# Reading a minibinder against FAM136A, one change at a time

Our target is the protein FAM136A, and our binder is a small helical protein.

Target sequence: MSNATMEATQMKVKLAVDEMIDELDKKYLRDMQKNMFLCSARCCDNKSSTRDSVESCVEKCNDGMKKAQMHLEKELGGLQDQLSRCAMTCYDKLVQQFGPDVNKYSEHQVDFVFLEAFEF

Starting binder sequence: NKAEKIPAAIDILAEGILQQAQVIIHGYFNRMMGLADEDEEEEVEEELEEIQEETVEEVQEVLNA

A model of the two together, with the target as the first chain:
């Protein structure tokens, strides 16, 4: 597998991930961000509250966005690791499992390679 | 020549992995938003299986063409 082929695959992955993040923003994250700001604004309404109480209130308002960010970082990191390995590993496994005679690749043989790309 | 087909097969496999990741991540957000129930979790599993089947078929077609 040439270095140019790996770089082309990595670029394709990067563009696809960027598009996915934009879709997640429009569908989920932007509404969560809006609600986080509205929640924080309500924390500031009670002038009898202490400064520490307001800060705690705001921190609770941020909890949903914080959890979403952590989950997204985890899933994207795992995805990028899997795809970086697949450019070489999937090629080697196809050749190792089935030899150079690809006429007769069965659905089960291809399925095996696909599952291993997901399983680490 | 069969060696030329392997890079195309790798691109198809990578695309399938990306599609499954999209389904998994969207499923997480649906669950977190309180929009997912048991039926929607089964739909996620079915979609992941469908992506796997379609990916395998497309790779098989490329390698066997």
């Amino acid at each position: 597998m040439s270095n140019a082929t790996m770089e082309a695959t990595q670029m394709k992955v990067k563009l696809a991930v960027d598009e996915m993040i934009d879709e997640l923003d429009k569908k989920y994250l932007r509404d969560m961000q809006k609600n986080m700001f509205l929640c924080s604004a309500r924390c500031c309404d009670n002038k009898s509250s202490t400064r520490d109480s307001v800060e705690s209130c705001v921190e609770k308002c941020n909890d949903g966005m914080k959890k979403a960010q952590m989950h997204l970082e985890k899933e994207l990191g795992g995805l990028q690791d899997q795809l970086s390995r697949c450019a070489m590993t999937c090629y080697d496994k196809l050749v190792q499992q089935f030899g150079p005679d690809v006429n007769k690749y069965s659905e089960h043989q291809v399925d095996f390679v696909f599952l291993e790309a997901f399983e680490f | 020549n069969k060696a030329e087909k392997i890079p195309a097969a790798i691109d198809i496999l990578a695309e399938g992995i990306l599609q499954q990741a999209q389904v998994i991540i969207h499923g997480y957000f649906n669950r977190m938003m309180g929009l997912a129930d048991e039926d929607e979790e089964e739909e996620v599993e079915e979609e992941l299986e469908e992506i796997q089947e379609e990916t395998v078929e497309e790779v098989q077609e490329v390698l066997n063409a």

Everything here is computed, not measured: the structures are models, and each verdict on binding reflects how a structure prediction model rates that variant's interface.

## Along the binder's first helix

Step one makes two changes in the first helix, Ile10Val and Leu18Arg. In the starting design, our first baseline, Ile10 touches the target's Met1, Cys90 and Tyr91, while Leu18 lies against its Ala16 and Leu83. Against the target, the Ile10Val and Leu18Arg form is predicted to perform far worse than the baseline, which stays. The model settles on no reliable pose, so there are no new contacts to read. Arginine's charge may suit the greasy surroundings of position 18 poorly, but the pair can't be separated.

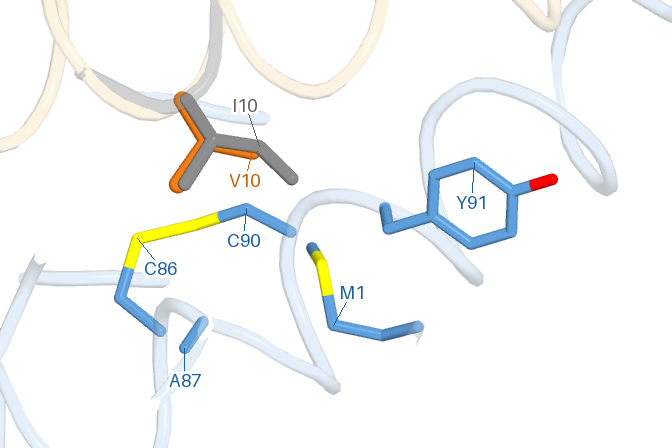
Ile10Val laid onto the earlier design's pose, with the old side chain gray, the new one orange, and the target's Met1, Cys86, Ala87, Cys90 and Tyr91 blue. Dashes in these pictures mark polar contacts in a single prediction; some don't hold up in repeat predictions, and the text doesn't count them.

Step two is Phe29Met, further along the same helix. Phe29 sits among the target's Leu24, Tyr28, Leu29, Met32 and Ala68. Phe29Met leaves the binder a weaker one, by prediction, and the baseline stays. Again there is no trustworthy pose. Methionine is still greasy, so the missing aromatic ring is a plausible reason.

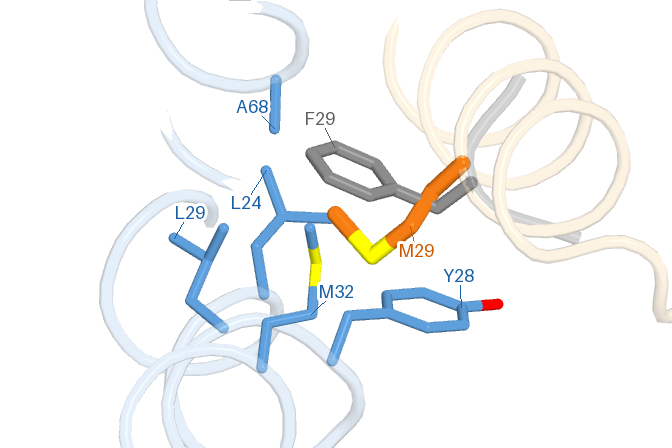
Phe29Met laid onto the earlier design's pose, near the target's Leu24, Tyr28, Leu29, Met32 and Ala68.

Step three is Gln22Arg. Gln22 rests on the target's Met20. Within the binder, the Gln22Arg change increases its predicted affinity for the target, and this becomes the new baseline. Arg22 keeps Met20 and adds a salt bridge with the target's Glu23. Opposite charges meeting probably explain the gain.

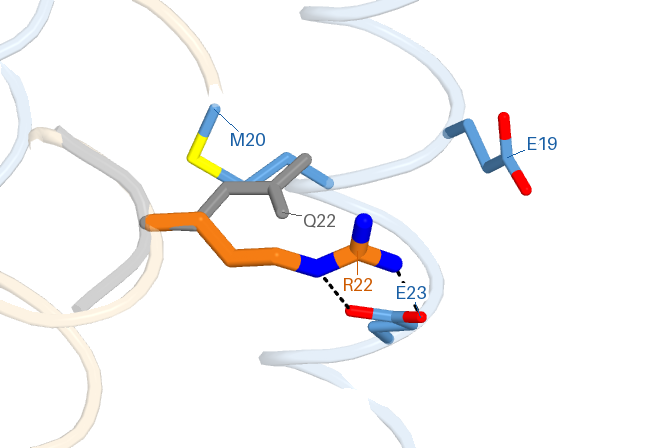
Gln22Arg beside the target's Glu19, Met20 and Glu23.

Step four pairs Ile6Leu with Leu13Ile. Ile6 touches the target's Tyr91 and Leu94, and Leu13 touches its Phe114. Against the target, the Ile6Leu and Leu13Ile form is expected to perform about on a par with the baseline, which we keep. Leu6 holds both of its contacts, while Ile13 meets Cys86 instead of Phe114. These side chains are alike in size and greasiness, which fits a result this flat.

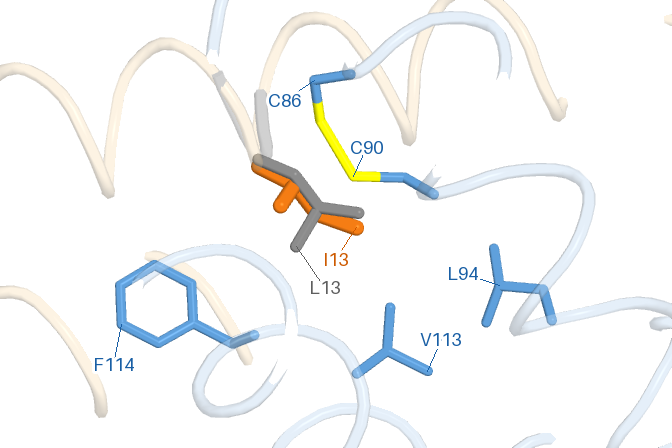
Leu13Ile near the target's Cys86, Cys90, Leu94, Val113 and Phe114.

Step five pairs His26Val with Tyr28Thr. His26 touches the target's Leu24 and Tyr28, and its backbone hydrogen-bonds to that same Tyr28. The binder's own Tyr28 rests on the target's His71. His26Val and Tyr28Thr together leave the binder a weaker one in the model, so the baseline stands. Val26 keeps the target's Tyr28 but loses Leu24 and the hydrogen bond; Thr28 still reaches His71. Some neighbors pick up contacts, yet not enough to compensate. Two smaller side chains may simply cover less of the target, though we can't say which matters more.

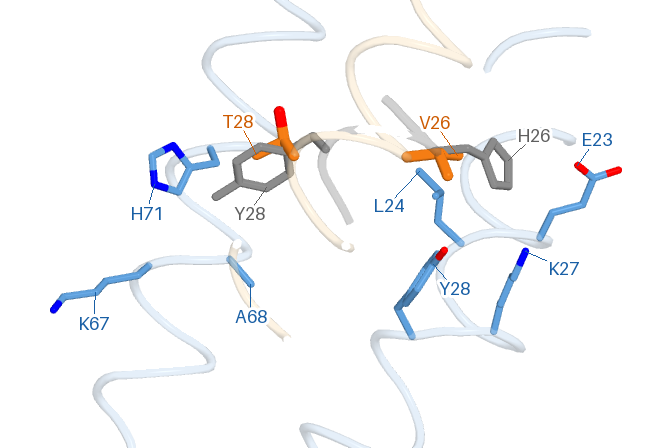
His26Val and Tyr28Thr near the target's Glu23, Leu24, Lys27, Tyr28, Lys67, Ala68 and His71.

Step six changes two neighbors, Ile17Leu and Leu18Tyr. Ile17 touches the target's Leu83, Ala117 and Phe118; Leu18 touches Val13, Ala16, Leu79 and Leu83. Within the binder, the Ile17Leu and Leu18Tyr changes together increase its predicted affinity for the target, and we carry both forward. Leu17 now meets Gln82 along with Ala117 and Phe118. Tyr18 lies against Ala16, Val17 and Leu79, and its side chain hydrogen-bonds to the backbone of Ala16. That bond, which leucine can't make, may help, but the credit belongs to the pair.

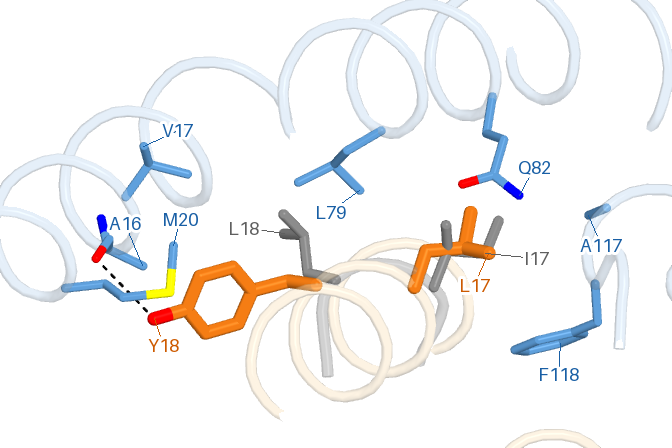
Ile17Leu and Leu18Tyr against the target's Ala16, Val17, Met20, Leu79, Gln82, Ala117 and Phe118.

## Where both helices meet the target's last helix

Step seven moves to the binder's second helix with Gln52His. Gln52 touches the target's Phe118. Against the target, the Gln52His form is predicted to perform about on a par with the baseline, so nothing is carried forward. His52 hydrogen-bonds to Asp111 and touches Phe114 and Leu115, and nearby Val56 and Gln60 gain contacts too. Why all this brings no clear benefit, the contacts don't tell us.

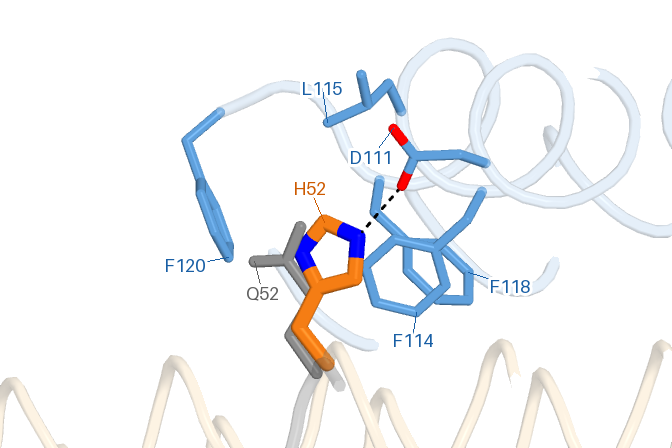
Gln52His near the target's Asp111, Phe114, Leu115, Phe118 and Phe120.

Step eight puts asparagine in both helices, as Leu17Asn and Gln52Asn. Leu17 touches the target's Gln82, Ala117 and Phe118, and Gln52 touches Phe118. Leu17Asn and Gln52Asn leave the binder a far weaker one, by prediction, and the baseline stays. The whole pose shifts. Asn17 has only marginal contact with Leu79, Gln82 and Leu83, Asn52 has no lasting contact, and Ile6, Gln20 and Gln60 each lose one. A small polar side chain probably can't replace leucine at position 17, though Gln52Asn may contribute.

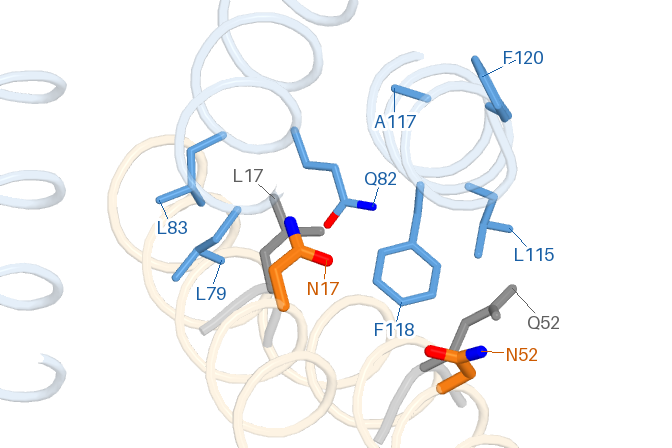
Leu17Asn and Gln52Asn near the target's Leu79, Gln82, Leu83, Leu115, Ala117, Phe118 and Phe120.

## The far end of the second helix

Step nine is Leu63Phe. Leu63 rests on the target's Tyr105. Within the binder, the Leu63Phe change leaves the predicted affinity for the target about where it was, and the baseline stays. Phe63 keeps Tyr105 and adds Leu94 and Val102, while neighboring Asn64 loses its hydrogen bond to the backbone of Tyr105. The larger ring's gain and the neighbor's loss may cancel.

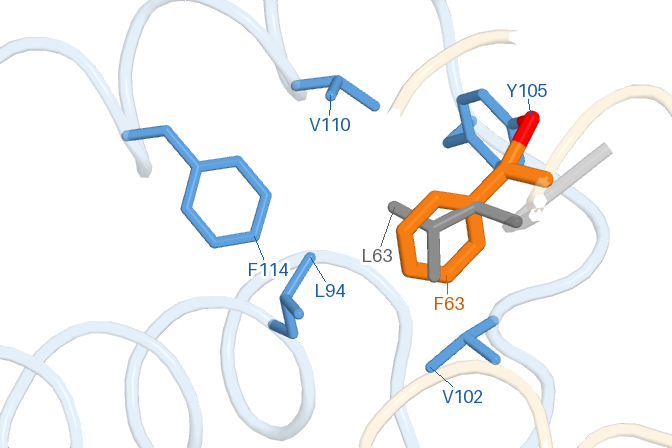
Leu63Phe near the target's Leu94, Val102, Tyr105, Val110 and Phe114.

Step ten tries Leu63Trp together with Leu48Asp. Leu63 touches the target's Tyr105, as before, and Leu48 has no steady contact with the target. Against the target, the Leu48Asp and Leu63Trp form performs far worse than the baseline in the model, and we leave it behind. The pose shifts, and Trp63 lands on Val13, Lys14 and Gln80, well away from Tyr105. Asp48 still touches nothing on the target. Tryptophan may be too bulky for the original site, but Leu48Asp could equally share the blame.

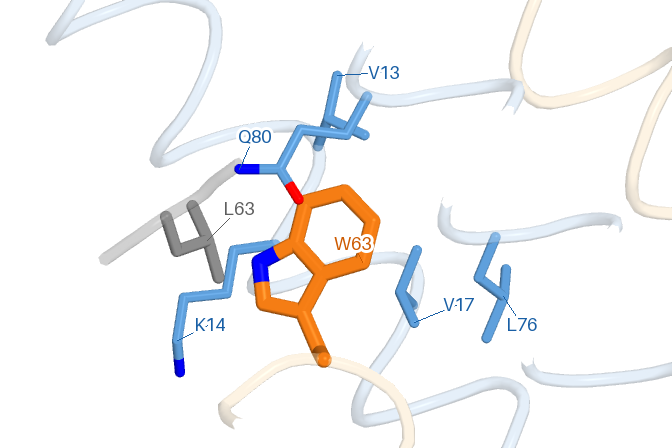
Leu63Trp in its new pose, with the old binder laid onto it, near the target's Val13, Lys14, Val17, Leu76 and Gln80.

## The middle of the first helix

Step eleven returns to the neighbors at 17 and 18, with Leu17Phe and Tyr18His. Leu17 touches the target's Gln82, Ala117 and Phe118. Tyr18 lies on Ala16, Val17 and Leu79 and hydrogen-bonds to Ala16's backbone. Leu17Phe and Tyr18His leave the binder a far weaker one, by prediction, so the baseline holds. Phe17 actually gains Cys86 and Phe114, while His18 loses Leu79 and the hydrogen bond. Losing that bond may hurt, but it hardly seems enough to explain so large a drop.

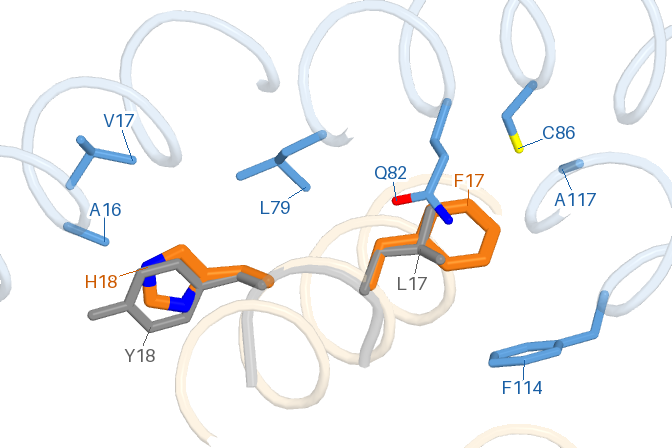
Leu17Phe and Tyr18His near the target's Ala16, Val17, Leu79, Gln82, Cys86, Phe114 and Ala117.

Step twelve pairs Ile10Tyr in the first helix with Val56Met in the second. Ile10 touches only the target's Met1, and Val56 has faint contact with Val110 and Asp111. Within the binder, the Ile10Tyr and Val56Met changes together increase its predicted affinity for the target, and both enter the new baseline. Tyr10 settles among Met6, Thr9, Gln10, Leu83, Cys86 and Ala87, with hydrogen bonds to Gln10 and the backbone of Leu83. Met56 reaches Val110, Asp111, Phe114 and Phe118. Two larger side chains covering more of the target is a likely reason, with the credit shared.

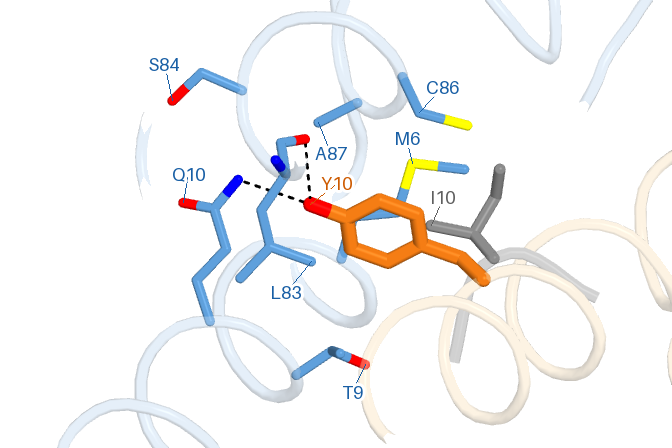
Ile10Tyr among the target's Met6, Thr9, Gln10, Leu83, Ser84, Cys86 and Ala87.

Step thirteen tests position 10 alone, with Tyr10Met. Tyr10 has the contacts and hydrogen bonds we just described. Against the target, the Tyr10Met form is expected to perform about on a par with the baseline, and Tyr10 stays. Met10 keeps only Met6 and Cys86, while Lys2 gains a hydrogen bond to the backbone of Pro100. So tyrosine's hydrogen bonds may matter less than they appear to, and a greasy side chain of fair size may do.

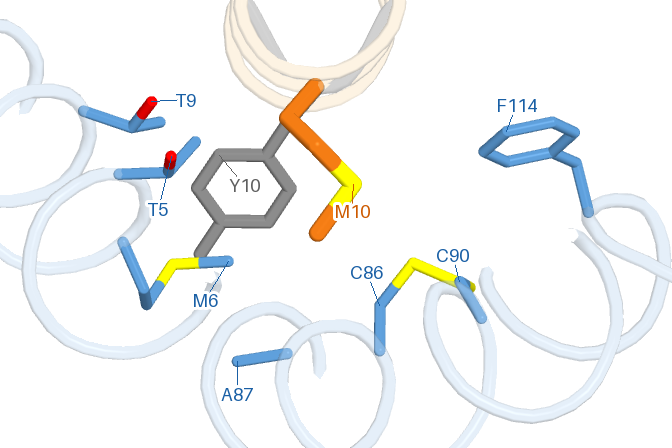
Tyr10Met near the target's Thr5, Met6, Thr9, Cys86, Ala87, Cys90 and Phe114.

## Around Glu107 and Phe118

Step fourteen pairs Ala14Gly with Gln60Phe. Ala14 sits at the margin of Thr9, Val13 and Leu83. Gln60 touches Glu107 and Val110 and hydrogen-bonds to the backbone of Tyr105. Ala14Gly and Gln60Phe leave the binder about equally good, by prediction, and the baseline stays. Gly14 is as marginal as alanine was, and Phe60 keeps only Glu107. The lost hydrogen bond may be worth little here, or phenylalanine's greasiness may make up for it.

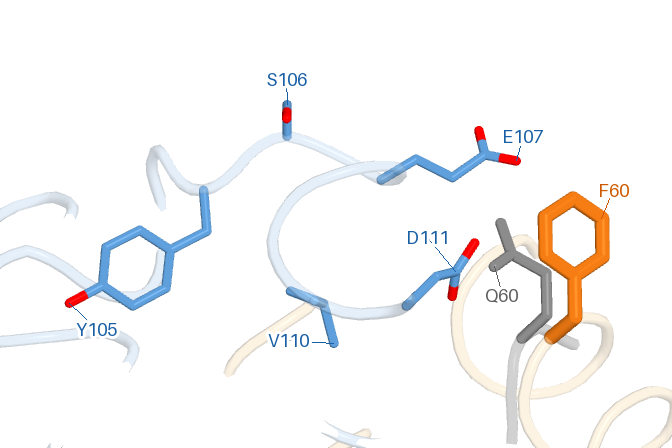
Gln60Phe near the target's Tyr105, Ser106, Glu107, Val110 and Asp111.

Step fifteen pairs Met32Pro with Thr55Val. The binder's Met32 touches the target's own Met32, and Thr55 touches Phe118. Within the binder, the Met32Pro and Thr55Val changes together decrease its predicted affinity for the target, and we drop them. Pro32 has no steady contact, while Val55 keeps Phe118. Met33 and Gln60 also lose contacts. Proline's smaller side chain may leave a gap, though the two changes aren't separated.

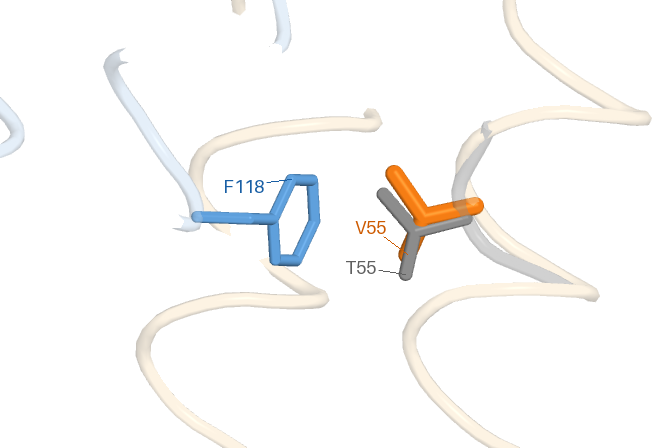
Thr55Val beside the target's Phe118.

## The first helix, from Asn103 to Ala16

Step sixteen pairs Lys2Gln with Leu17Phe. Lys2 touches the target's Val102, Asn103 and Tyr105 and hydrogen-bonds to Asn103's backbone; Leu17 touches Gln82, Ala117 and Phe118. Against the target, the Lys2Gln and Leu17Phe form is predicted to perform about on a par with the baseline, which stays. Gln2 retains only a trace of contact with Val102. Phe17 keeps its partners and adds Cys86, but Asp11 loses its salt bridge with Lys12 and Leu13 loses contacts. The larger ring may offset some of these losses.

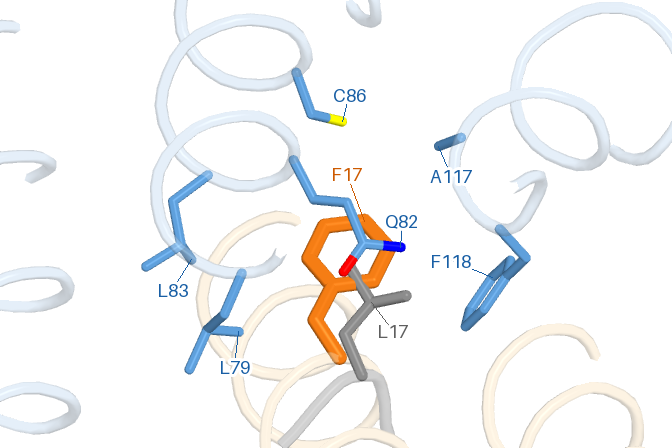
Leu17Phe near the target's Leu79, Gln82, Leu83, Cys86, Ala117 and Phe118.

Step seventeen pairs Ala9Leu with Tyr18Val. Ala9 is only marginally near Phe114; Tyr18 touches Ala16 and Val17 and hydrogen-bonds to Ala16's backbone. Ala9Leu and Tyr18Val leave the binder a weaker one in the model, so the baseline is unchanged. Leu9 reaches Leu94, and Val18 turns to Val13 and Leu79. Valine's side chain can't hydrogen-bond, a likely part of the loss, though Tyr10 also gives up its contacts with Gln10.

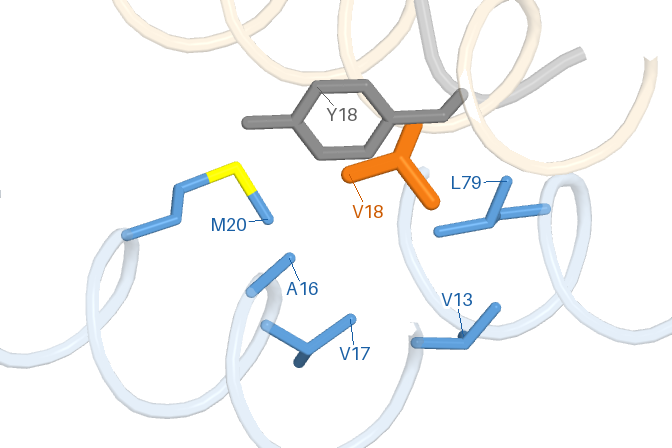
Tyr18Val near the target's Val13, Ala16, Val17, Met20 and Leu79.

The best design overall is therefore the baseline set at step twelve, carrying Ile10Tyr, Ile17Leu, Leu18Tyr, Gln22Arg and Val56Met. It is predicted to bind far better than the starting design.

Final binder sequence: NKAEKIPAAYDILAEGLYQQARVIIHGYFNRMMGLADEDEEEEVEEELEEIQEETMEEVQEVLNA

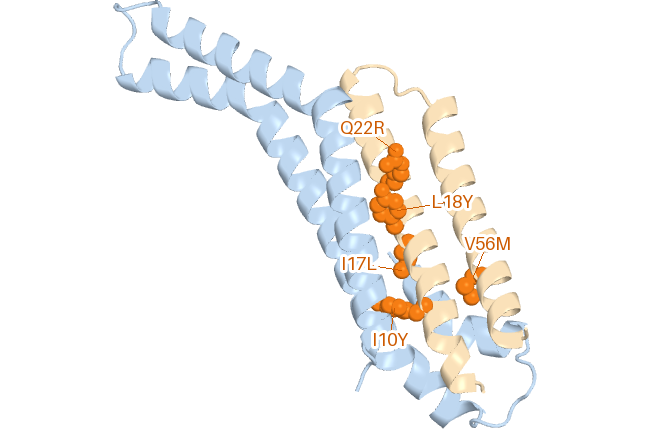
The whole final complex, target pale blue and binder pale orange, with the side chains that differ from the start as orange spheres.

## What this target wants from a binder

The predictions favor a first helix that is greasy where it meets the target, with a few well-placed polar groups. Position 29 favors an aromatic ring among Leu24, Tyr28 and Met32. Position 22 favors a positive charge facing Glu23, the clearest single lesson because that change was tried alone. Position 17 favors a large greasy side chain: leucine serves, phenylalanine can be tolerated, and asparagine looks risky.

Position 18 favors tyrosine, which can both lie on the target and hydrogen-bond to Ala16's backbone. Arginine, histidine and valine all appear in weaker predicted designs, always alongside another change. Position 10 accepts tyrosine or methionine about equally. In the second helix, methionine at 56 looks promising beside Phe114 and Phe118, but it was never tested apart from Ile10Tyr. Position 63 accepts leucine or phenylalanine, while tryptophan is doubtful.

Positions 6 and 13 allow swaps between leucine and isoleucine, and 52 allows histidine. Positions 2 and 60 seem forgiving too, though each was tested with a partner. Be wary of shrinking 26 and 28 together, or of placing proline at 32. And more contacts alone don't ensure a better prediction, as Gln52His shows.